Substitutions in an antibody Fv against a DUF4864 domain-containing protein

The target, a DUF4864 domain-containing protein: MLLACASGAPASPDPVPSPDLAPEAVVKIVVGALQQNDEPADDAGIATAFRFASPGNQAATGPLARFTAMIRGGYSDMLDFERATYGRMVFQGDEAAQRVTLVQANGRRSTYVFALSKQVGGERDGCWMTDAVVPVAPQDDGLIRT

The starting Fv, with its heavy chain (HC) and light chain (LC) each numbered sequentially: VH: EVQLVQSGAEVKKPGASVKVSCKASGYIILMYQIYWVRQAPGQGLEWIGEINAAFRLKNFNEKFKSRATLTVDTSTSTAYLELSSLRSEDTAVYYCARSGDSGYWGQGTLVTVSS VL: DIQMTQSPSSLSASVGDRVTITCKASQNVDNYLAWFQQKPGKAPKGLIYSATRLQSGVPSRFSGSGSGTDFTLTISSLQPEDFATYYCQQSDSFPFTFGQGTKVEIK

Folding the sequences together gives this model.
Amino acid sequence: MLLACASGAPASPDPVPSPDLAPEAVVKIVVGALQQNDEPADDAGIATAFRFASPGNQAATGPLARFTAMIRGGYSDMLDFERATYGRMVFQGDEAAQRVTLVQANGRRSTYVFALSKQVGGERDGCWMTDAVVPVAPQDDGLIRT
Amino acid sequence: EVQLVQSGAEVKKPGASVKVSCKASGYIILMYQIYWVRQAPGQGLEWIGEINAAFRLKNFNEKFKSRATLTVDTSTSTAYLELSSLRSEDTAVYYCARSGDSGYWGQGTLVTVSS
Amino acid sequence: DIQMTQSPSSLSASVGDRVTITCKASQNVDNYLAWFQQKPGKAPKGLIYSATRLQSGVPSRFSGSGSGTDFTLTISSLQPEDFATYYCQQSDSFPFTFGQGTKVEIK
Repeated sequence: MLLACASGAPASPDPVPSPDLAPEAVVKIVVGALQQNDEPADDAGIATAFRFASPGNQAATGPLARFTAMIRGGYSDMLDFERATYGRMVFQGDEAAQRVTLVQANGRRSTYVFALSKQVGGERDGCWMTDAVVPVAPQDDGLIRT
Repeated sequence: EVQLVQSGAEVKKPGASVKVSCKASGYIILMYQIYWVRQAPGQGLEWIGEINAAFRLKNFNEKFKSRATLTVDTSTSTAYLELSSLRSEDTAVYYCARSGDSGYWGQGTLVTVSS
Repeated sequence: DIQMTQSPSSLSASVGDRVTITCKASQNVDNYLAWFQQKPGKAPKGLIYSATRLQSGVPSRFSGSGSGTDFTLTISSLQPEDFATYYCQQSDSFPFTFGQGTKVEIK
């Protein structure tokens, strides 16, 4: 059948942090996984997002079951959205940030800033990982309104 | 430099309420959770609950859930713990702390509950 | 609630000694275990998070080990400023709970 869609090397079906991944690729992996959250299994996208969370982020938001509840309770617009628009990645040394706007099937929009850092030492040395995902203020219906 | 600065000591009568503030500086408060811990005189540490500042999502120790209120004012970067229906057993130093890979704690607020 | 039991409850040691403190959880907490130092009259200070990861700014003589239910804090060469009470804390399940503390006295 069609092999044209696989002509490029596809991302691993179960991607993991790697020093070879630029921070833009990390954000796209996480956002894309959340977009198809239940592929191949229920909440597989959330599990991928947690896998790319930095050790400090995991310490604050884990275990995975707690992280899942947080995403479904406060970040639900990140699940199963229609499309994403990515802003310019901004760097400051070993830290980076990127604005991401998500559009729902009904046209509603939500904007987040991904904060990332390159890990130093340990098993994740040299890997860019997600430190936080912060909604843009003012949030229309969110917990952060001015 | 990361700092958490708490409001001053309080003396309250049984049945009253107290509201302790925790002003954060040196970081973006929306990126972290703030949790509250108390320490009665000569005793260990007891976790009260936490608040995620970005979404104001809260988790409580059930022991305090009916009497404790956690809030955040992002315009002033200040978290609050309010504890109502105070009793003498609530006499303690109350601490705020930042969650995760941080070791940052406020200096503590002594709340004394006496007749 | 997950009970956290520390051993010993107190110890005396000389400057330069290797000190170990253990913490046992009543059920599996994976690596959701932190260590804190508290000096008299002061707020606690974080030392170790995720069982083994050193907090920024903490001297490398401090290390953490273990996972699941059994954890150890080690001070490889005790210094005079290490006189304090040490607490473990689990953050696997609500409510988060602390050990009862271990007081370290310098001889």

Every structure here is computed, and every binding outcome is a prediction drawn from those structures rather than a measurement.

Round 1 makes HC L57R/LC R53F, and computed binding goes down sharply. In the starting design, HC L57 in CDR-H2 rests on target M70 and G73, while LC R53 in CDR-L2 lies against target P55. The variant cannot be placed reliably, so we have no new contacts to read and cannot tell which substitution is responsible. The starting sequence remains our working design.

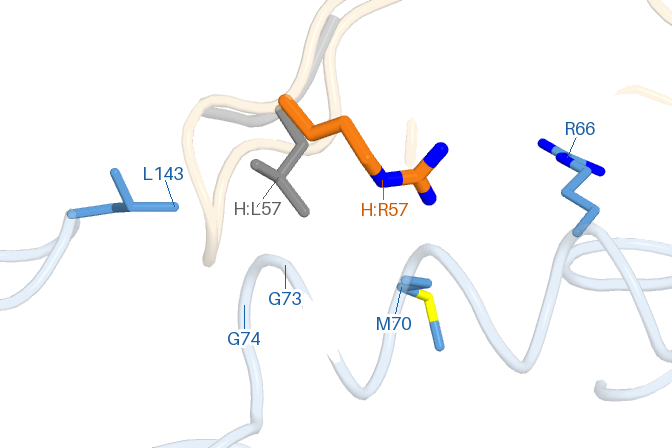
HC L57R is laid onto the earlier pose near target R66, M70, G73 and G74, with the old side chain gray, the new one orange and target residues blue. The close-ups each come from a single predicted structure, whose polar contacts are dashed; the description keeps to bonds found in a majority of the models.

In round 2, HC F55L is predicted to improve binding. The CDR-H2 phenylalanine touches target G74, Y75 and P135. Leucine keeps the helical G74 and Y75 and gives up P135, and the binder shifts its pose. A smaller hydrophobic side chain may let the loop settle more comfortably against this helix. L55 enters the working design.

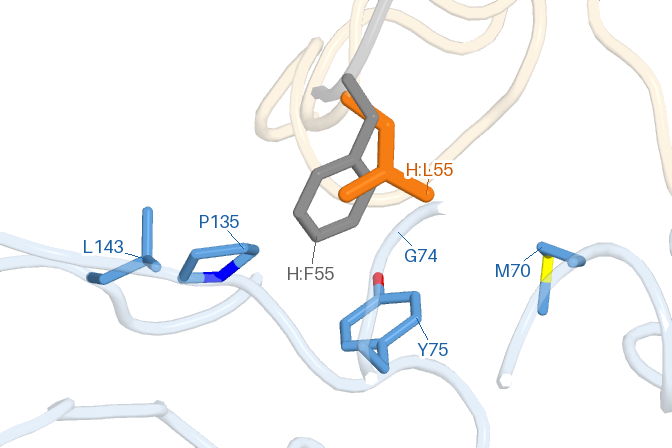
HC F55L is shown with target M70, G74, Y75 and P135.

Round 3, HC Q33F/A53P, brings a predicted gain. HC Q33 in CDR-H1 hydrogen-bonds to target R66 and the backbone of target A60; phenylalanine trades those bonds for nonpolar contact with target M70. HC position 53 has no lasting target contact as either residue, though proline could stiffen CDR-H2. Either change might account for the gain, and both are carried forward.

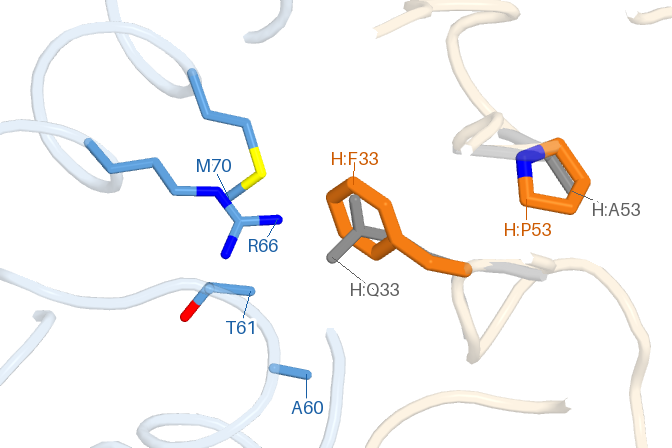
HC Q33F/A53P is shown with target A60, T61, R66 and M70.

With HC D101S/LC S91L in round 4, the predicted loss is large. HC D101 in CDR-H3 sits against target G56, and LC S91 in CDR-L3 just brushes target A59, G62, P63 and R66. The variant has no dependable pose. Leucine may be too bulky for the serine's space, but this pair does not test that separately. Neither is kept.

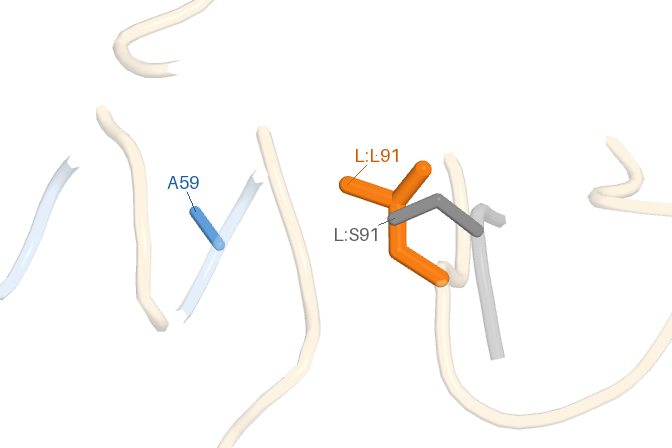
LC S91L is shown beside target A59.

Round 5 tries HC S99Q/LC D92Q, which is predicted to impair binding. In CDR-H3, glutamine turns the serine's faint contact with target A60 into a fuller one. In CDR-L3, position 92 only grazes target P63 before and after. The contacts do not explain the loss, and the working design stands.

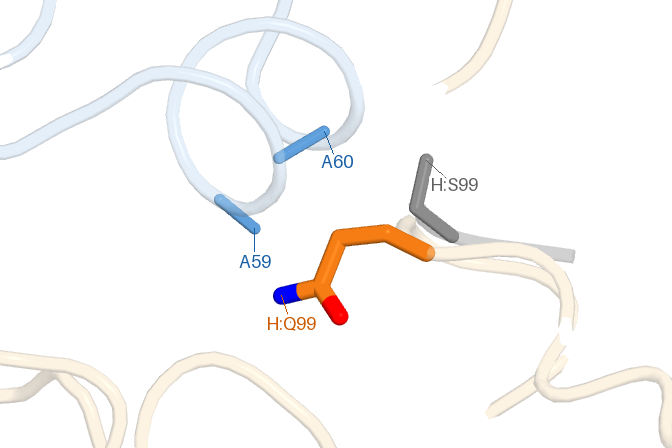
HC S99Q is shown with target A59 and A60.

For round 6 we have HC S99D/D101L, and computed binding goes down. HC D99 presses on target A60 more than serine does, and HC L101 meets target A59 and A60 where aspartate meets G56. Both replacements for S99 put a larger polar group against an alanine, which may be a poor match, although each comes with a second substitution. We keep neither change.

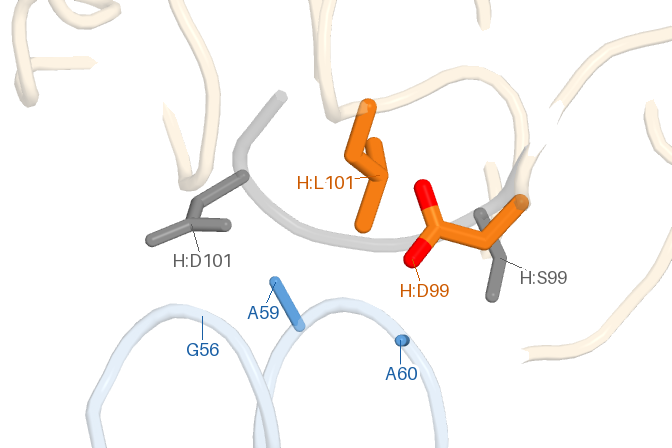
HC S99D/D101L is shown with target G56, A59 and A60, the old binder laid onto the new pose.

Round 7 is LC R53E alone, and it is predicted to impair binding severely. Arginine lies against target P55, whereas the glutamate variant finds no convincing placement. Here the loss belongs to a single substitution. Glutamate reverses the charge and offers less nonpolar length to lay on a proline ring, and either could matter. R53 stays.

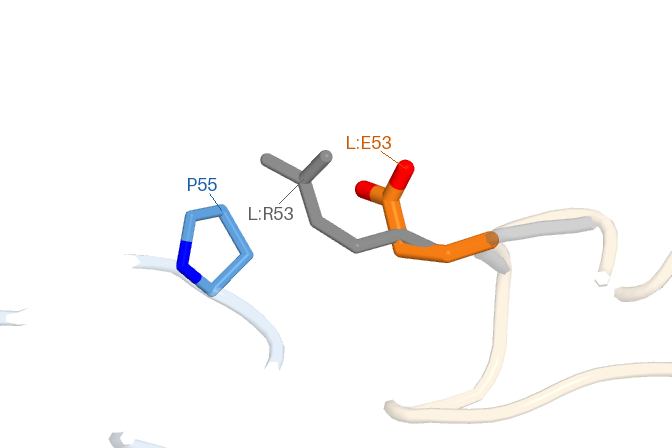
LC R53E is laid onto the earlier pose beside target P55.

In round 8, LC Y49R/F94R gives a large predicted loss. The framework residue LC Y49 covers target P55, and LC F94 in CDR-L3 lies against target R66. With both rings replaced, the arrangement of the complex becomes uncertain. Aromatic faces suit proline and arginine well, and a new positive charge beside R66 could be repelled. The pair is dropped.

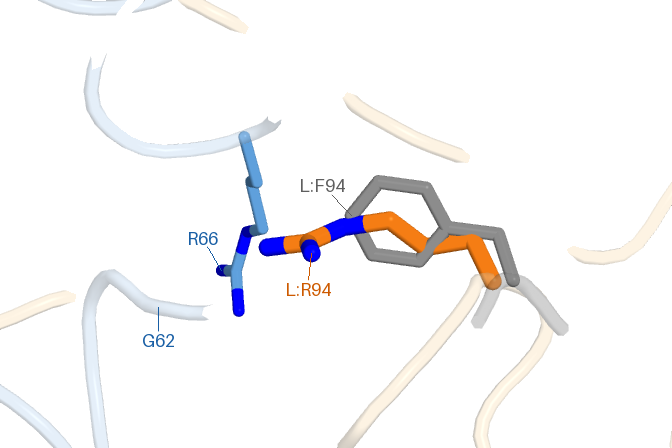
LC F94R is laid onto the earlier pose near target G62 and R66.

Round 9, LC R53I/F96H, leaves computed binding about the same. Isoleucine touches target P55 more lightly than arginine, while neighboring LC Y49 picks up target G56. At position 96 in CDR-L3, histidine skims target R66 much as phenylalanine does. So a positive charge at LC 53 appears dispensable, at least in this pairing. The working design is unchanged.

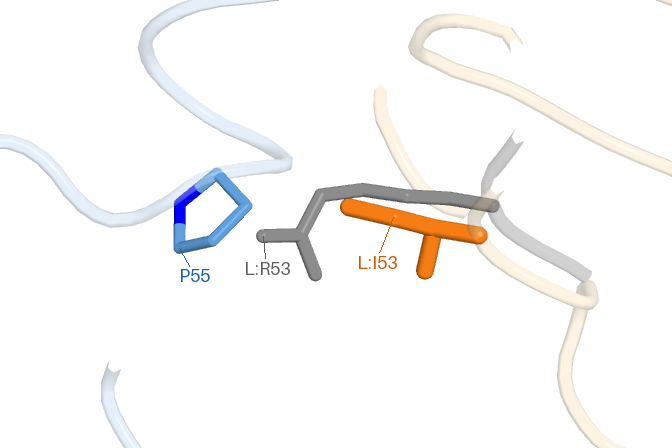
LC R53I is shown beside target P55.

Round 10 introduces HC F33R/LC Y32N, and computed binding falls steeply. HC F33 rests on target M70, and LC Y32 in CDR-L1 spans the target loop residues G62 and P63. No trustworthy pose emerges for the variant. Swapping rings for a charge and a small amide plausibly strips nonpolar contact from both places, though we cannot apportion the loss. Both rings stay.

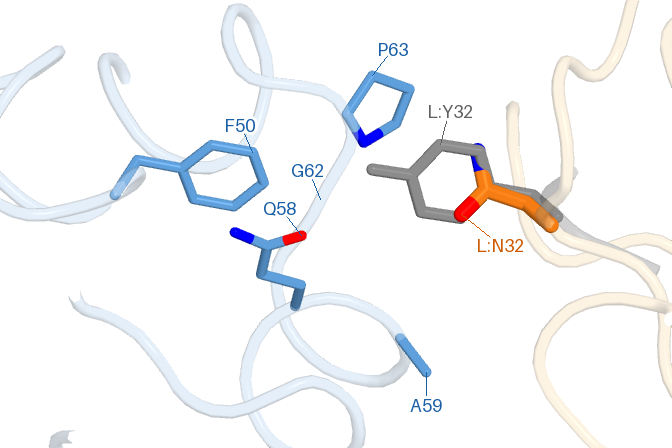
LC Y32N is laid onto the earlier pose near target F50, Q58, A59, G62 and P63.

In round 11, HC G100S/LC D92F is predicted to improve binding. The CDR-H3 glycine grazes target G56 and A60, and serine instead grazes A59. LC F92 settles onto target P63, which aspartate hardly reaches, and LC Y32 gains target A59. A ring against proline is an appealing explanation, but the serine may contribute too. Both join the working design.

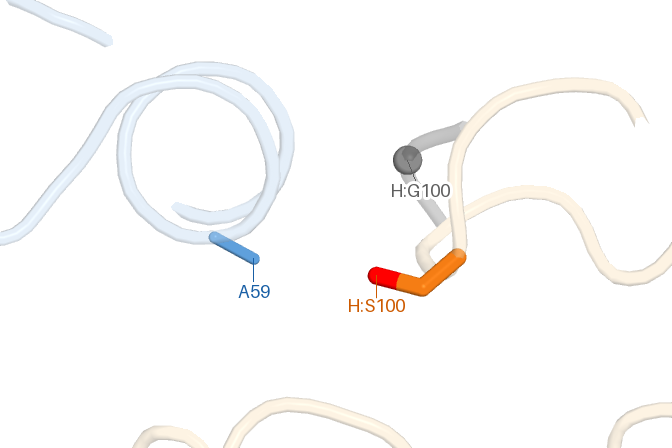
HC G100S is shown beside target A59, with the old binder laid onto the new pose.

Round 12 makes HC D101S/LC F96D, with a predicted loss. HC D101 by now has no stable target contact, whereas serine touches target G56 and hydrogen-bonds to its backbone. LC D96 replaces a glancing contact with a salt bridge to target R66, and the LC S91 backbone also hydrogen-bonds to R66. These added bonds do not explain a loss; perhaps shielding the new polar groups from water costs more than they return. Neither substitution is retained.

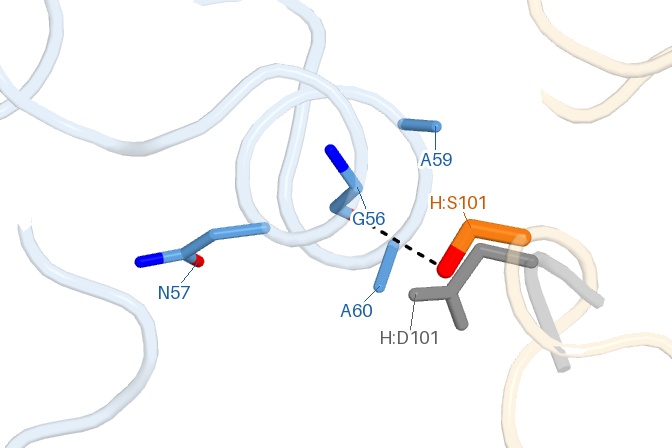
HC D101S is shown with target G56, N57, A59 and A60.

HC A54R/LC S50R, in round 13, sends computed binding far down. HC A54 in CDR-H2 lightly touches target P135, and LC S50 in CDR-L2 lightly touches target P55 and A59. The variant's position on the target is unresolved. Long, charged side chains may not fit where small ones sit near nonpolar surface. The working design stands.

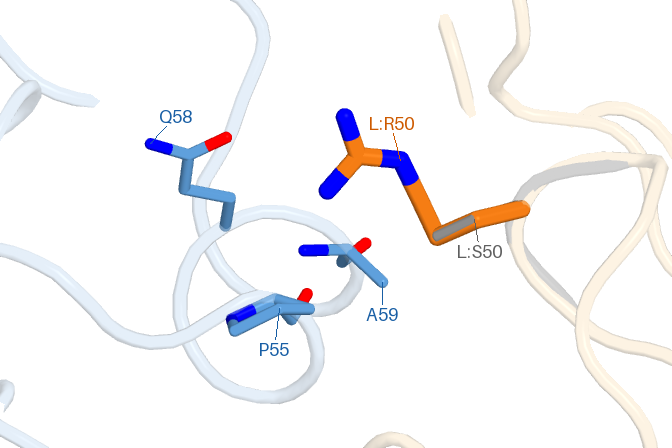
LC S50R is laid onto the earlier pose near target P55, Q58 and A59.

Round 14 tests LC R53Y/S91N, which is predicted to impair binding. Tyrosine maintains the contact with target P55. Asparagine exchanges the serine's light contacts with target A59, G62, P63 and R66 for a hydrogen bond to the A59 backbone. The contacts give no clear cause, though both larger residues tried at LC 91 accompany losses, suggesting limited room. We set the pair aside.

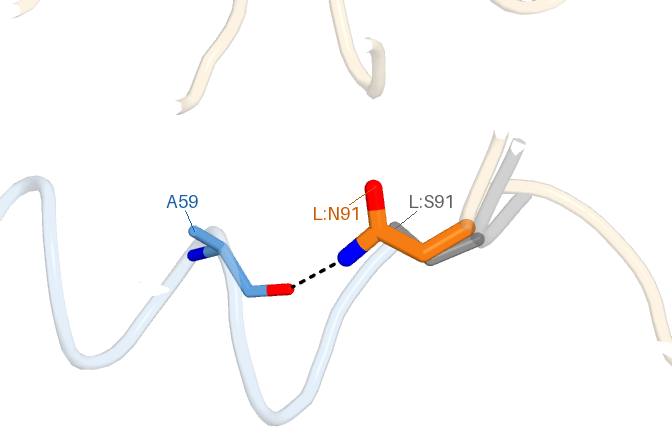
LC S91N is shown beside target A59.

In round 15, HC P53H/LC F94R produces a large predicted loss. HC P53 has no persistent target contact, LC F94 lies against target R66, and the variant cannot be positioned with any certainty. F94R has now accompanied a large loss with two different partners. That fits repulsion from R66 or loss of the ring, although removing the proline could also disturb CDR-H2. Neither is adopted.

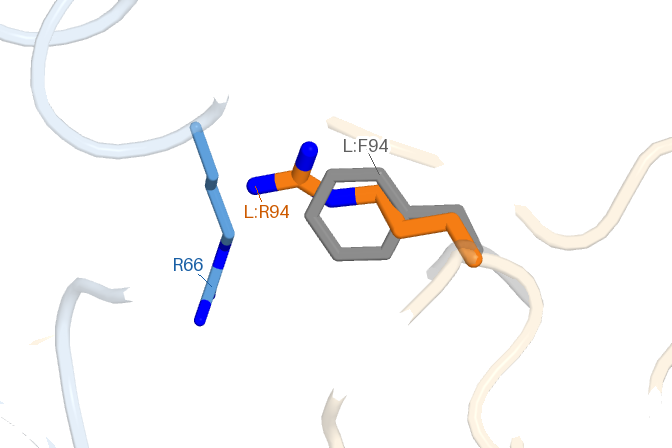
LC F94R is shown beside target R66.

With HC L30M/L57D in round 16, computed binding goes up. In CDR-H1, methionine preserves the leucine's hydrophobic contact with target V134. Aspartate at HC 57 gives up target M70 and finds no regular partner. HC F33 also leaves M70, while HC S100 comes to rest on target G56. The contacts do not single out a cause, but they suggest that covering M70 is optional. Both substitutions are kept.

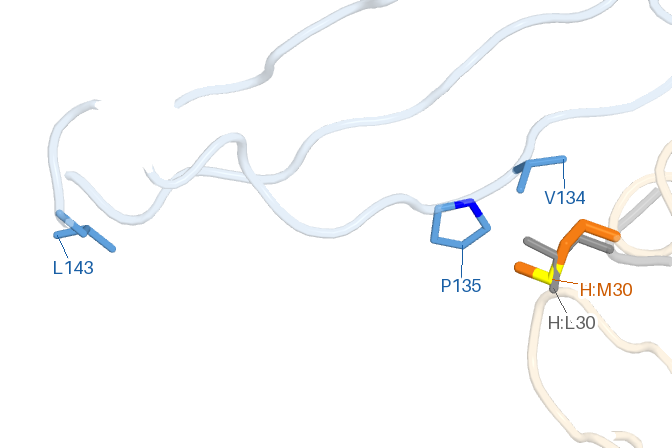
HC L30M is shown with target V134, P135 and L143.

That design is the best overall. It carries HC L30M/Q33F/A53P/F55L/L57D/G100S and LC D92F, its interface is modelled with confidence, and its predicted binding is far better than at the start.

Its sequence is: VH: EVQLVQSGAEVKKPGASVKVSCKASGYIIMMYFIYWVRQAPGQGLEWIGEINPALRDKNFNEKFKSRATLTVDTSTSTAYLELSSLRSEDTAVYYCARSSDSGYWGQGTLVTVSS VL: DIQMTQSPSSLSASVGDRVTITCKASQNVDNYLAWFQQKPGKAPKGLIYSATRLQSGVPSRFSGSGSGTDFTLTISSLQPEDFATYYCQQSFSFPFTFGQGTKVEIK

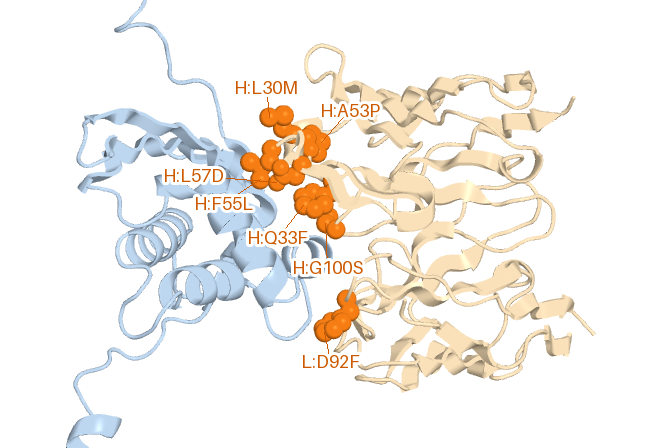
The whole final complex is shown with the target pale blue, the binder pale orange and side chains that differ from the start as orange spheres.

So what does this target want? The predictions favor mostly nonpolar contact around one charged pairing, the salt bridge from HC E50 to target R66, which is present at the start and the end but never varied. On the light chain they favor aromatic rings: Y49 on target P55, Y32 on target A59, G62 and P63, F92 on target P63, and F94 against target R66. LC R53 also lies on P55, and no replacement tried there comes with a predicted gain.

On the heavy chain they favor flexible hydrophobic side chains on the target's strands, with M30 on target V134 and M31 on target A115 and A132. HC F33 ends up on target T61, and leucine is preferred to phenylalanine at HC 55, against target G74 and Y75. Small residues appear to suit HC 99, HC 100 and LC 91, near the target helix running from P55 to T61.

The predictions argue against glutamate at LC 53 and against new arginines at the interface, especially at LC 94; every variant that adds an arginine shows a large predicted loss. They also give no support to adding hydrogen bonds or salt bridges for their own sake. Only HC F55L and LC R53E are tested alone, so the remaining preferences are inferences from paired substitutions and modelled contacts.